Interviewer: How does a binder grip a surface where greasy side chains lie among charges and backbone groups that need polar partners? That is the problem on this Fis family transcriptional regulator from Catenovulum.

The target is: MNKKQIKKTEKQIIEQLTKVCHLALAQIEGFVWLTHKVNYDQLQSSLIVICVFDTQASASQAQLKQQQITLKDWIVEHLKTVNICLNKPDKQIKLDNEQACEKQHQGNWHARISQL

The starting nanobody is: QVQLVESGGGLVQAGGSLRLSCAASGRTSSIYWTGWFRQAPGKERESVAAINRDGDSTHYADSVKGRFTISRDNSKNTVYLQMNSLKPEDTAVYYCAAYPWDGGVIRIGRVYWGQGTQVTVSS

Modelled complex:
């Protein structure tokens, strides 16, 4: 993709994922923020969305309550509105938590996300 | 770092109006979206409205559509929530949240929250 297309696509992804973040902050206990990682040469296979919970316990509870399915459906549906279809949503949408980042990366999310 | 300060809450009779303000300070150029949430005692937090930096995209909860309007003044780094035709069920603490994006490795960043402002609508 050229620079103009990359900038447009990044703006679209941020807009859609921020809408999901807004929904999740209201409806998913323990959810605190999300972010993404992408290689624009392989957009639909490389796009990873990281949903961050405040604690390991709340992230585990979200999985037990199947709230990861709700997050996945919201992310898939919103990205589809800008013509982004994830190839493997189950692998491209990840739950994480602040406690794990603190223990394993001393709170450095840049370092933690760069290893994905 | 970003700090958010809500203001404009208070007591109003049903049918009345209030205008809430969310003033941002600090690294405000990184704020891409600003949203309003509310939480009544004993209830879960719910979304109210959101607006992007350019002001060309907005979102409203169904319960407030047609009554509430979100807007922004970028020269003051302030987002407003105009609340008209207020009802007792609008009674809550109203919070603003900022959704940063700085274009680095962490593209969408950690959400910042204000301390909240009380809105009470009497019948």
């Amino acid at each position: 993709m050229n620079k103009k297309q990359i900038k447009k696509t990044e703006k679209q992804i941020i807009e859609q994922l921020t809408k999901v973040c807004h929904l999740a902050l209201a409806q998913i206990e323990g959810f605190v923020w999300l972010t993404h990682k992408v290689n624009y040469d392989q957009l639909q296979s490389s796009l990873i969305v990281i949903c961050v919970f405040d604690t390991q316990a709340s992230a585990s509870q979200a999985q037990l309550k199947q709230q990861q399915i709700t997050l996945k459906d919201w992310i898939v549906e919103h990205l589809k509105t800008v013509n982004i279809c994830l190839n493997k949503p189950d692998k491209q949408i990840k739950l994480d938590n602040e406690q794990a980042c603190e223990k394993q990366h001393q709170g450095n999310w840049h370092a933690r996300i760069s290893q994905l | 770092q970003v700090q958010l300060v809500e203001s404009g809450g208070g007591l109003v009779q049903a049918g009345g109006s209030l205008r809430l303000s969310c003033a941002a300070s600090g690294r405000t150029s990184s704020i891409y979206w600003t949203g309003w949430f509310r939480q009544a005692p004993g209830k879960e937090r719910e979304s109210v409205a959101a607006i992007n930096r350019d002001g060309d995209s907005t979102h409203y909860a169904d319960s407030v559509k047609g009554r509430f309007t979100i807007s922004r003044d970028n020269s003051k780094n302030t987002v407003y929530l105009q609340m008209n035709s207020l009802k007792p069920e609008d009674t809550a603490v109203y919070y603003c949240a900022a959704y940063p994006w700085d274009g680095g490795v962490i593209r969408i960043g950690r959400v910042y929250w204000g301390q909240g402002t009380q809105v009470t609508v009497s019948s």

Designer: The site spans helices and strands, and the nanobody meets it with framework residues as well as CDR loops. Every structure and every effect of a replacement comes from prediction, not measurement. Numbering is sequential along each chain, with no antibody scheme.

Interviewer: The first candidate changes binder arginine 110 to serine. This CDR3 arginine lies against target Trp33 and forms a salt bridge with target Glu98. Would I regret ordering it?

Designer: Probably; predicted binding is far worse, with no reliable placement on the target. Serine presumably lacks both the reach to cover the ring and the charge to pair with the glutamate.

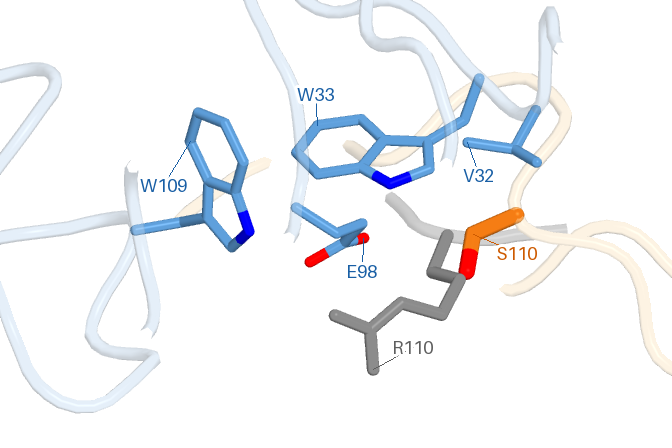
Arginine 110 to serine near target Val32, Trp33, Glu98 and Trp109, with the old side chain gray, the new one orange and the target blue. The close-ups each come from a single predicted structure, whose polar contacts are dashed; some don't hold up in repeat predictions, and the text doesn't count them.

Interviewer: Does that replacement help or hurt alongside isoleucine 106 to leucine? Binder Ile106, also in CDR3, rests on target Trp109, His110 and Ile113.

Designer: The pair hurts predicted binding badly and leaves the complex uncertain. The serine does that alone, so leucine's effect stays unknown.

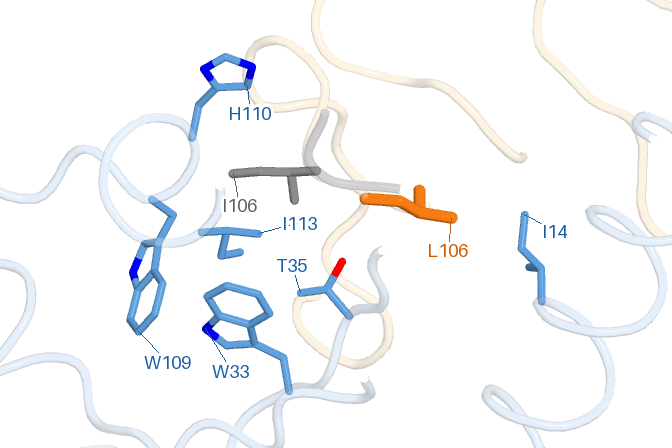
Isoleucine 106 to leucine near target Trp33, Trp109, His110 and Ile113.

Interviewer: CDR3 Tyr99 contacts target Thr18, Cys21, His22 and Leu25, and hydrogen-bonds to that histidine. Would you expect tyrosine 99 to arginine to help engagement?

Designer: No, it should hinder it severely. No convincing complex emerges. A flexible, charged chain is likely a poor substitute for a ring lying across this helix.

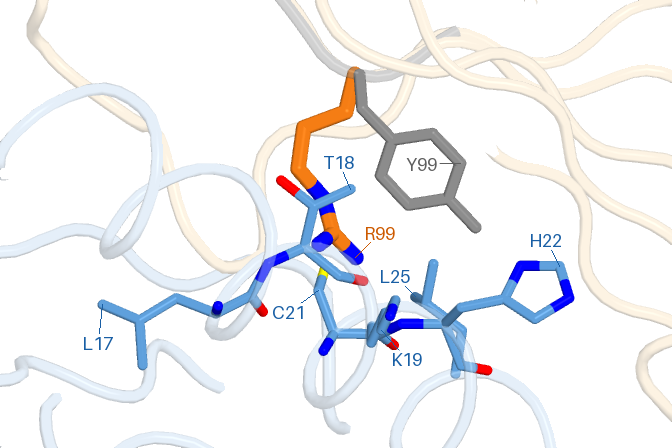
Tyrosine 99 to arginine, laid onto the earlier pose, near target Thr18, Cys21, His22 and Leu25.

Interviewer: What's the outcome of valine 105 to tyrosine with arginine 110 to alanine? Binder Val105 touches target His110, and the arginine meets target Trp33 and Glu98.

Designer: A large predicted reduction, without a trustworthy binding position. Losing the arginine could explain it, but the two effects can't be separated.

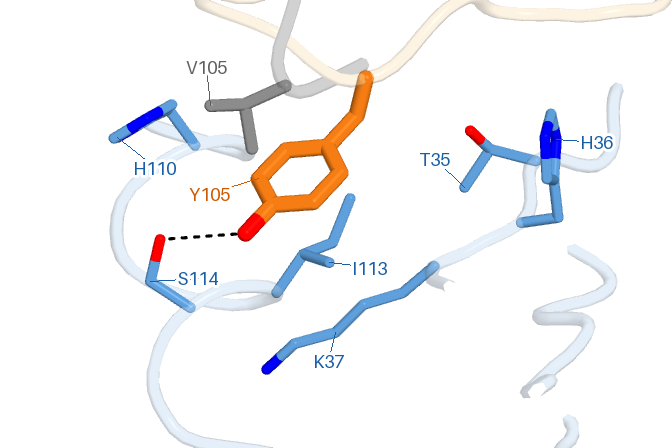
Valine 105 to tyrosine near target His36, Lys37, His110 and Ile113.

Interviewer: Any benefit from isoleucine 106 to glutamate, at the binder's contact with target Trp109, His110 and Ile113?

Designer: None; it's a serious predicted liability, and the placement is unresolved. Pressing a carboxylate against that largely nonpolar patch probably costs too much lost hydration.

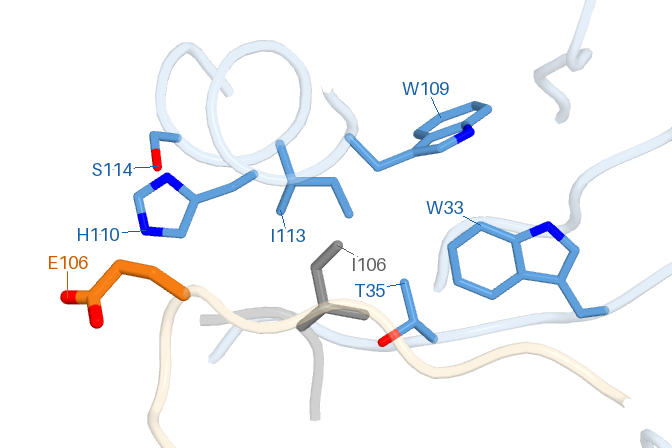
Isoleucine 106 to glutamate, laid onto the earlier pose, near target Trp109, His110 and Ile113.

Interviewer: Would I regret isoleucine 106 to threonine, facing the same patch?

Designer: Probably; modelled binding is worse. Threonine only grazes target Lys37, His110 and Ile113, and binder Arg107 loses its salt bridge to target Glu10 and its contact with His36. The weaker packing seems to unsettle the neighboring loop without compensation.

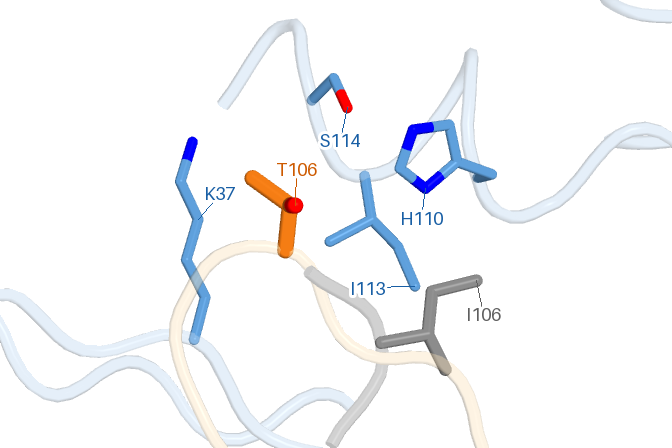
Isoleucine 106 to threonine, with the old binder laid onto the new pose, near target Lys37, His110 and Ile113.

Interviewer: CDR3 Ile108 sits against target Ile14, Leu17, Thr35 and His36, with a backbone hydrogen bond to Thr35. Does isoleucine 108 to tyrosine help or hurt?

Designer: It hurts greatly in the prediction, which finds no dependable fit. The ring may be too bulky for this space between helix and strand.

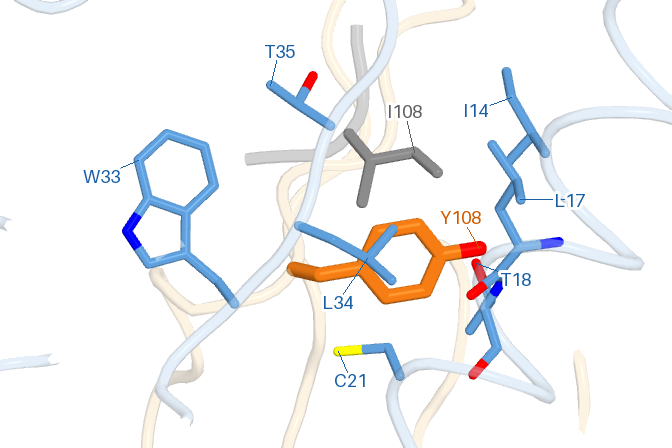
Isoleucine 108 to tyrosine, laid onto the earlier pose, near target Ile14, Leu17, Leu34 and Thr35.

Interviewer: Would you expect valine 105 to threonine plus isoleucine 106 to asparagine to help? The original pair covers target Trp109, His110 and Ile113.

Designer: No, engagement should suffer heavily, and the arrangement is uncertain. Two polar replacements may cover that patch poorly, though this candidate can't apportion the blame.

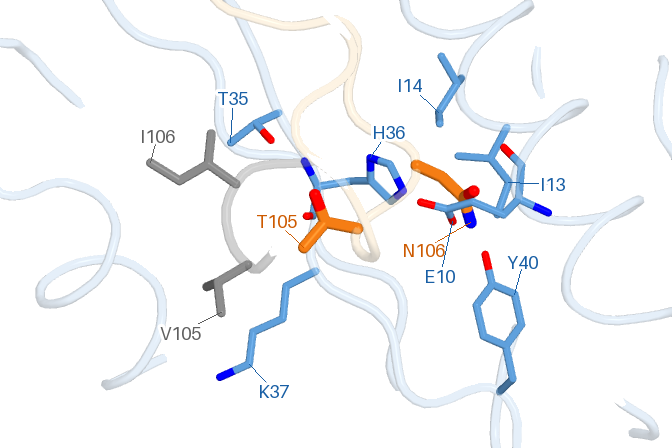
Valine 105 to threonine and isoleucine 106 to asparagine, laid onto the earlier pose, near target Thr35, His36 and Lys37.

Interviewer: What's the outcome of isoleucine 108 to leucine, where the binder meets target Ile14, Leu17, Thr35 and His36?

Designer: A predicted improvement, making this the incumbent. Leucine trades contact with target His36 for Leu34 and keeps the rest, including the backbone hydrogen bond. Moving the branch outward apparently suits the space without adding bulk.

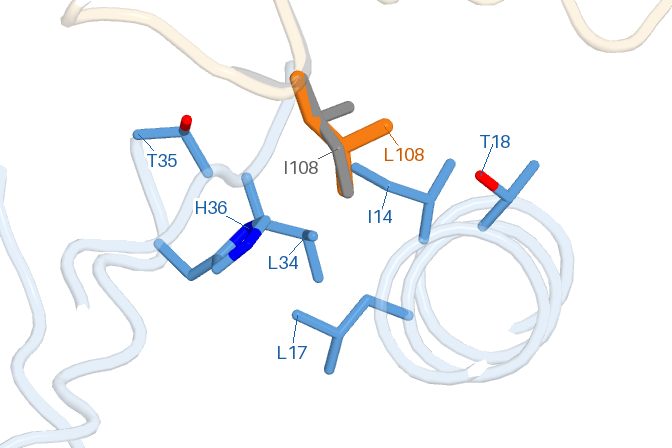
Isoleucine 108 to leucine near target Ile14, Leu17, Leu34, Thr35 and His36.

Interviewer: Any benefit from proline 100 to leucine? This CDR3 proline has no consistent contact with the target.

Designer: None. Predicted binding falls sharply, with no credible complex. Contacts don't explain it; perhaps proline's restricted backbone holds the loop in shape.

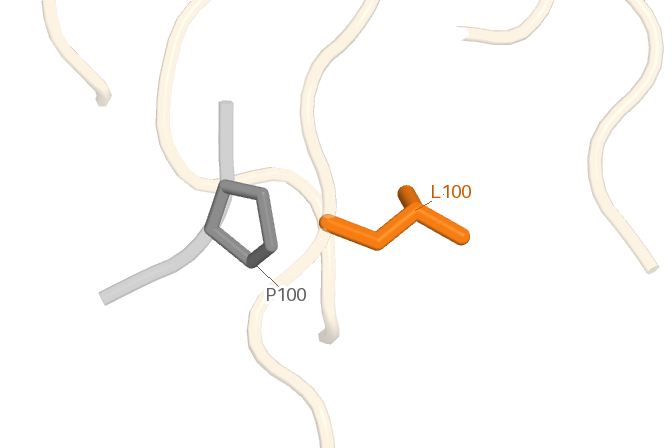
Proline 100 to leucine, with no target residue close enough to draw.

Interviewer: Would I regret glycine 35 to arginine? This CDR1 glycine just brushes target His22.

Designer: Probably; expected binding is much worse, and the nanobody has no clear position. Binder Phe37, Ser47, Ala50 and Tyr99 already surround that histidine, so there may be no room for arginine.

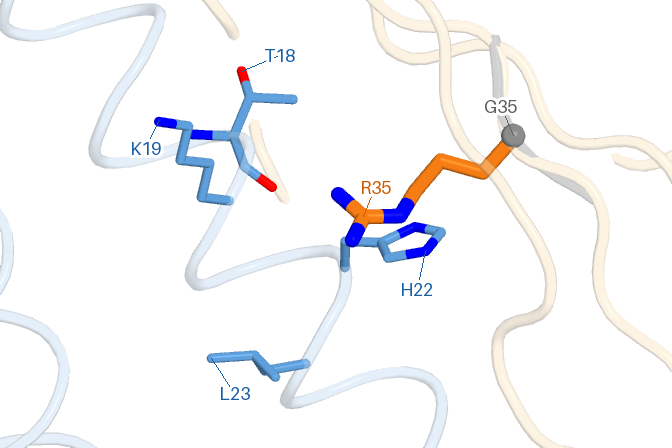
Glycine 35 to arginine, laid onto the earlier pose, near target Thr18, Lys19, His22 and Leu23.

Interviewer: Does valine 105 to threonine help or hurt by itself, at the contact with target His110?

Designer: It hurts predicted binding. Threonine leaves His110 and only skims target His36, while binder Trp33, Trp101 and Ile106 each lose a contact. The shapes are similar, so the added polarity probably shifts the loop.

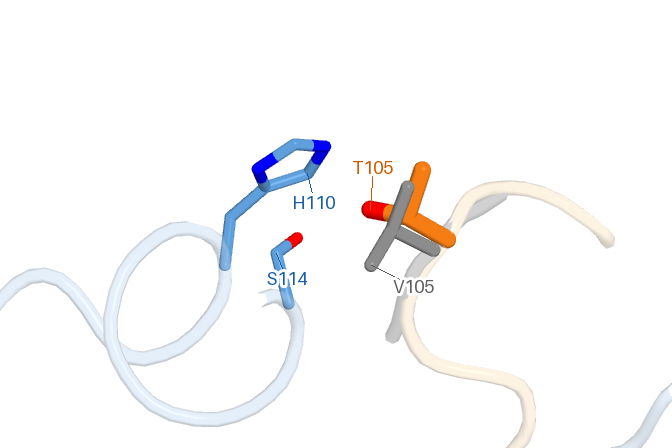
Valine 105 to threonine near target His110 and Ser114.

Interviewer: CDR3 Val111 lies against target Leu25 and Trp33. Would you expect valine 111 to isoleucine to help?

Designer: No, predicted engagement is about the same, so the incumbent keeps valine. Isoleucine also reaches target Cys21, but the extra carbon seems merely tolerated.

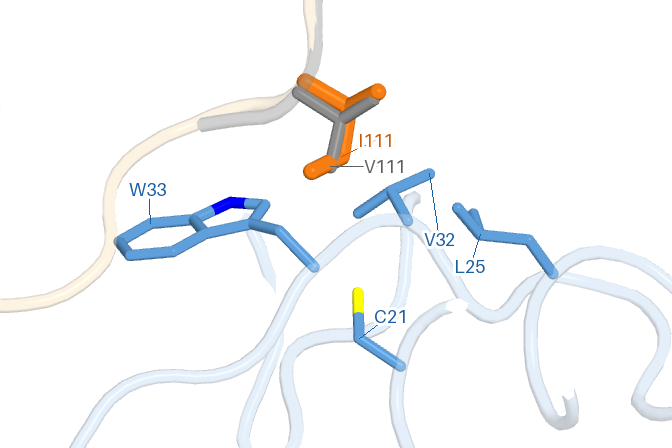
Valine 111 to isoleucine near target Cys21, Leu25, Val32 and Trp33.

Interviewer: What's the outcome of isoleucine 106 to proline? In the incumbent, that isoleucine touches target Trp33 as well as Trp109, His110 and Ile113.

Designer: A reduction in modelled binding. Proline keeps all but His110, yet farther away the binder's Trp33 loses target Glu15 and Lys19, and its Trp101 loses target Lys11. A constrained backbone here may alter how the nanobody sits.

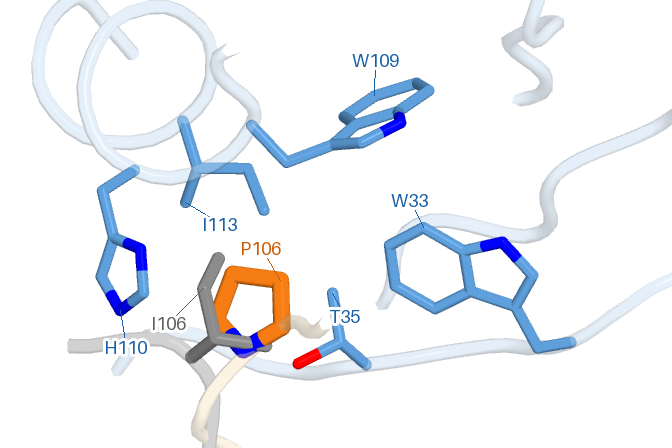
Isoleucine 106 to proline near target Trp33, Trp109, His110 and Ile113.

Interviewer: Any benefit from tryptophan 33 to serine? This is the binder's own Trp33, in CDR1, against target Glu15, Thr18 and Lys19.

Designer: Yes, a predicted benefit, and it joins Leu108 in the incumbent. Serine makes only slight contact with Thr18, but binder Asn52 gains a hydrogen bond to Glu15. A small polar residue may suit this charged stretch of helix better than a large ring.

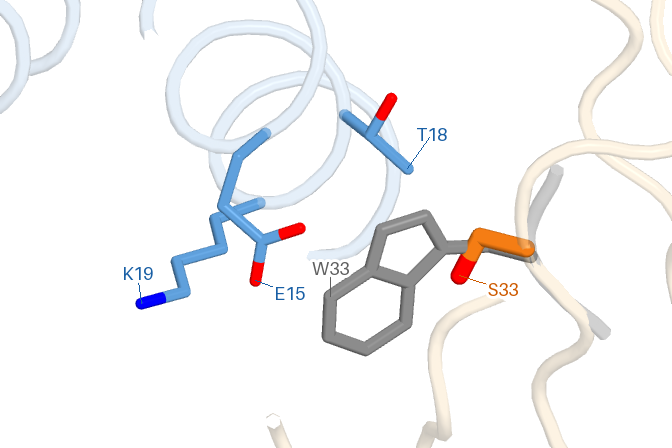
Binder tryptophan 33 to serine near target Glu15, Thr18 and Lys19.

Interviewer: Would I regret glycine 109 to methionine? This CDR3 glycine lightly touches target Trp33 and Leu34.

Designer: Probably; predicted binding is far worse, so it isn't kept. Methionine nestles against target Leu17, Cys21 and Leu34, and the loop gains other contacts. But the binder's Asn52 loses target Glu15, its Trp101 loses Glu10 and its Val105 loses His110. Fitting methionine there seems to displace the loop.

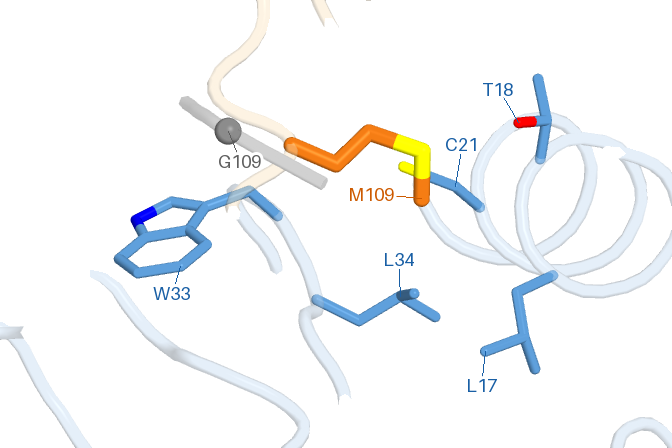
Glycine 109 to methionine near target Leu17, Cys21, Trp33 and Leu34.

Interviewer: Does isoleucine 106 to glycine together with glycine 109 to methionine help or hurt? The isoleucine covers target Trp33, Trp109, His110 and Ile113, and the glycine brushes target Trp33 and Leu34.

Designer: The pair helps predicted binding and enters the incumbent. Gly106 makes a backbone hydrogen bond to target His36, while Met109 now only grazes target Trp33 and His110. Binder Arg107 gains target Ile113 and leaves Glu10, and the Asn52 bond and Val105 contact disappear. Glycine's flexibility may let the loop accommodate methionine differently. It reverses methionine's penalty, but its effect without methionine is unknown.

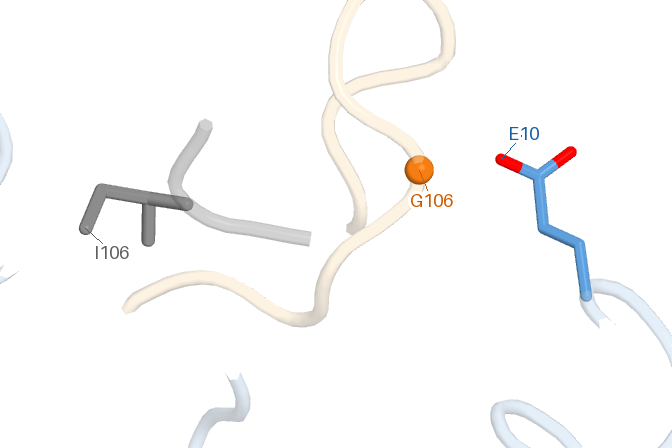
Isoleucine 106 to glycine, with the old binder laid onto the new pose, near target Glu10.

Interviewer: Which design is best overall?

Designer: That one, carrying Ser33, Gly106, Leu108 and Met109. It is predicted to bind far better than the start, with a confidently modelled interface.

Its sequence is: QVQLVESGGGLVQAGGSLRLSCAASGRTSSIYSTGWFRQAPGKERESVAAINRDGDSTHYADSVKGRFTISRDNSKNTVYLQMNSLKPEDTAVYYCAAYPWDGGVGRLMRVYWGQGTQVTVSS

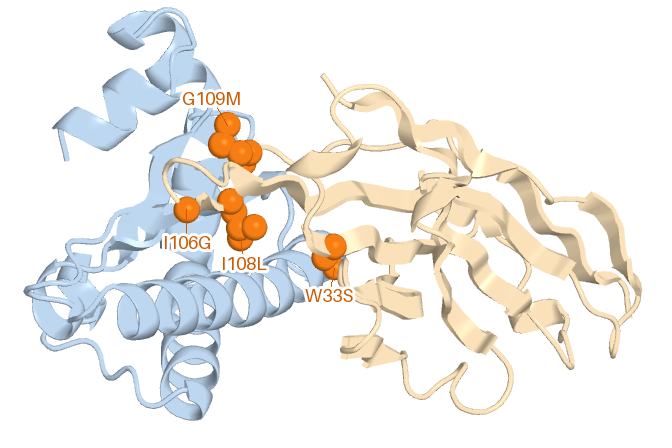
The final complex, with the target pale blue, the binder pale orange and side chains that differ from the start as orange spheres.

Interviewer: So what does this target want from a binder?

Designer: The predictions favor binder Tyr99 across target Thr18, Cys21, His22 and Leu25, and binder Arg110 meeting target Trp33 and Glu98. They favor leucine at binder position 108 against target Ile14 and Leu17, valine or isoleucine at 111, and something small and polar at 33. Backbone hydrogen bonds to target Thr35 and His36 secure the loop along the strand.

Other contacts persist without being tested by replacement. Framework Phe37 and Trp113 cover target Leu25, while binder Asp54 and Ser57 supply polar partners for target Lys11 and Glu15.

On the binder, the predictions argue for keeping Pro100 and Gly35 and against shortening Arg110. They disfavor arginine at 99, tyrosine at 108, threonine at 105, and glutamate, threonine or proline at 106. Positions 106 and 109 need choosing together: methionine at 109 is favored with glycine at 106 and strongly disfavored with isoleucine there.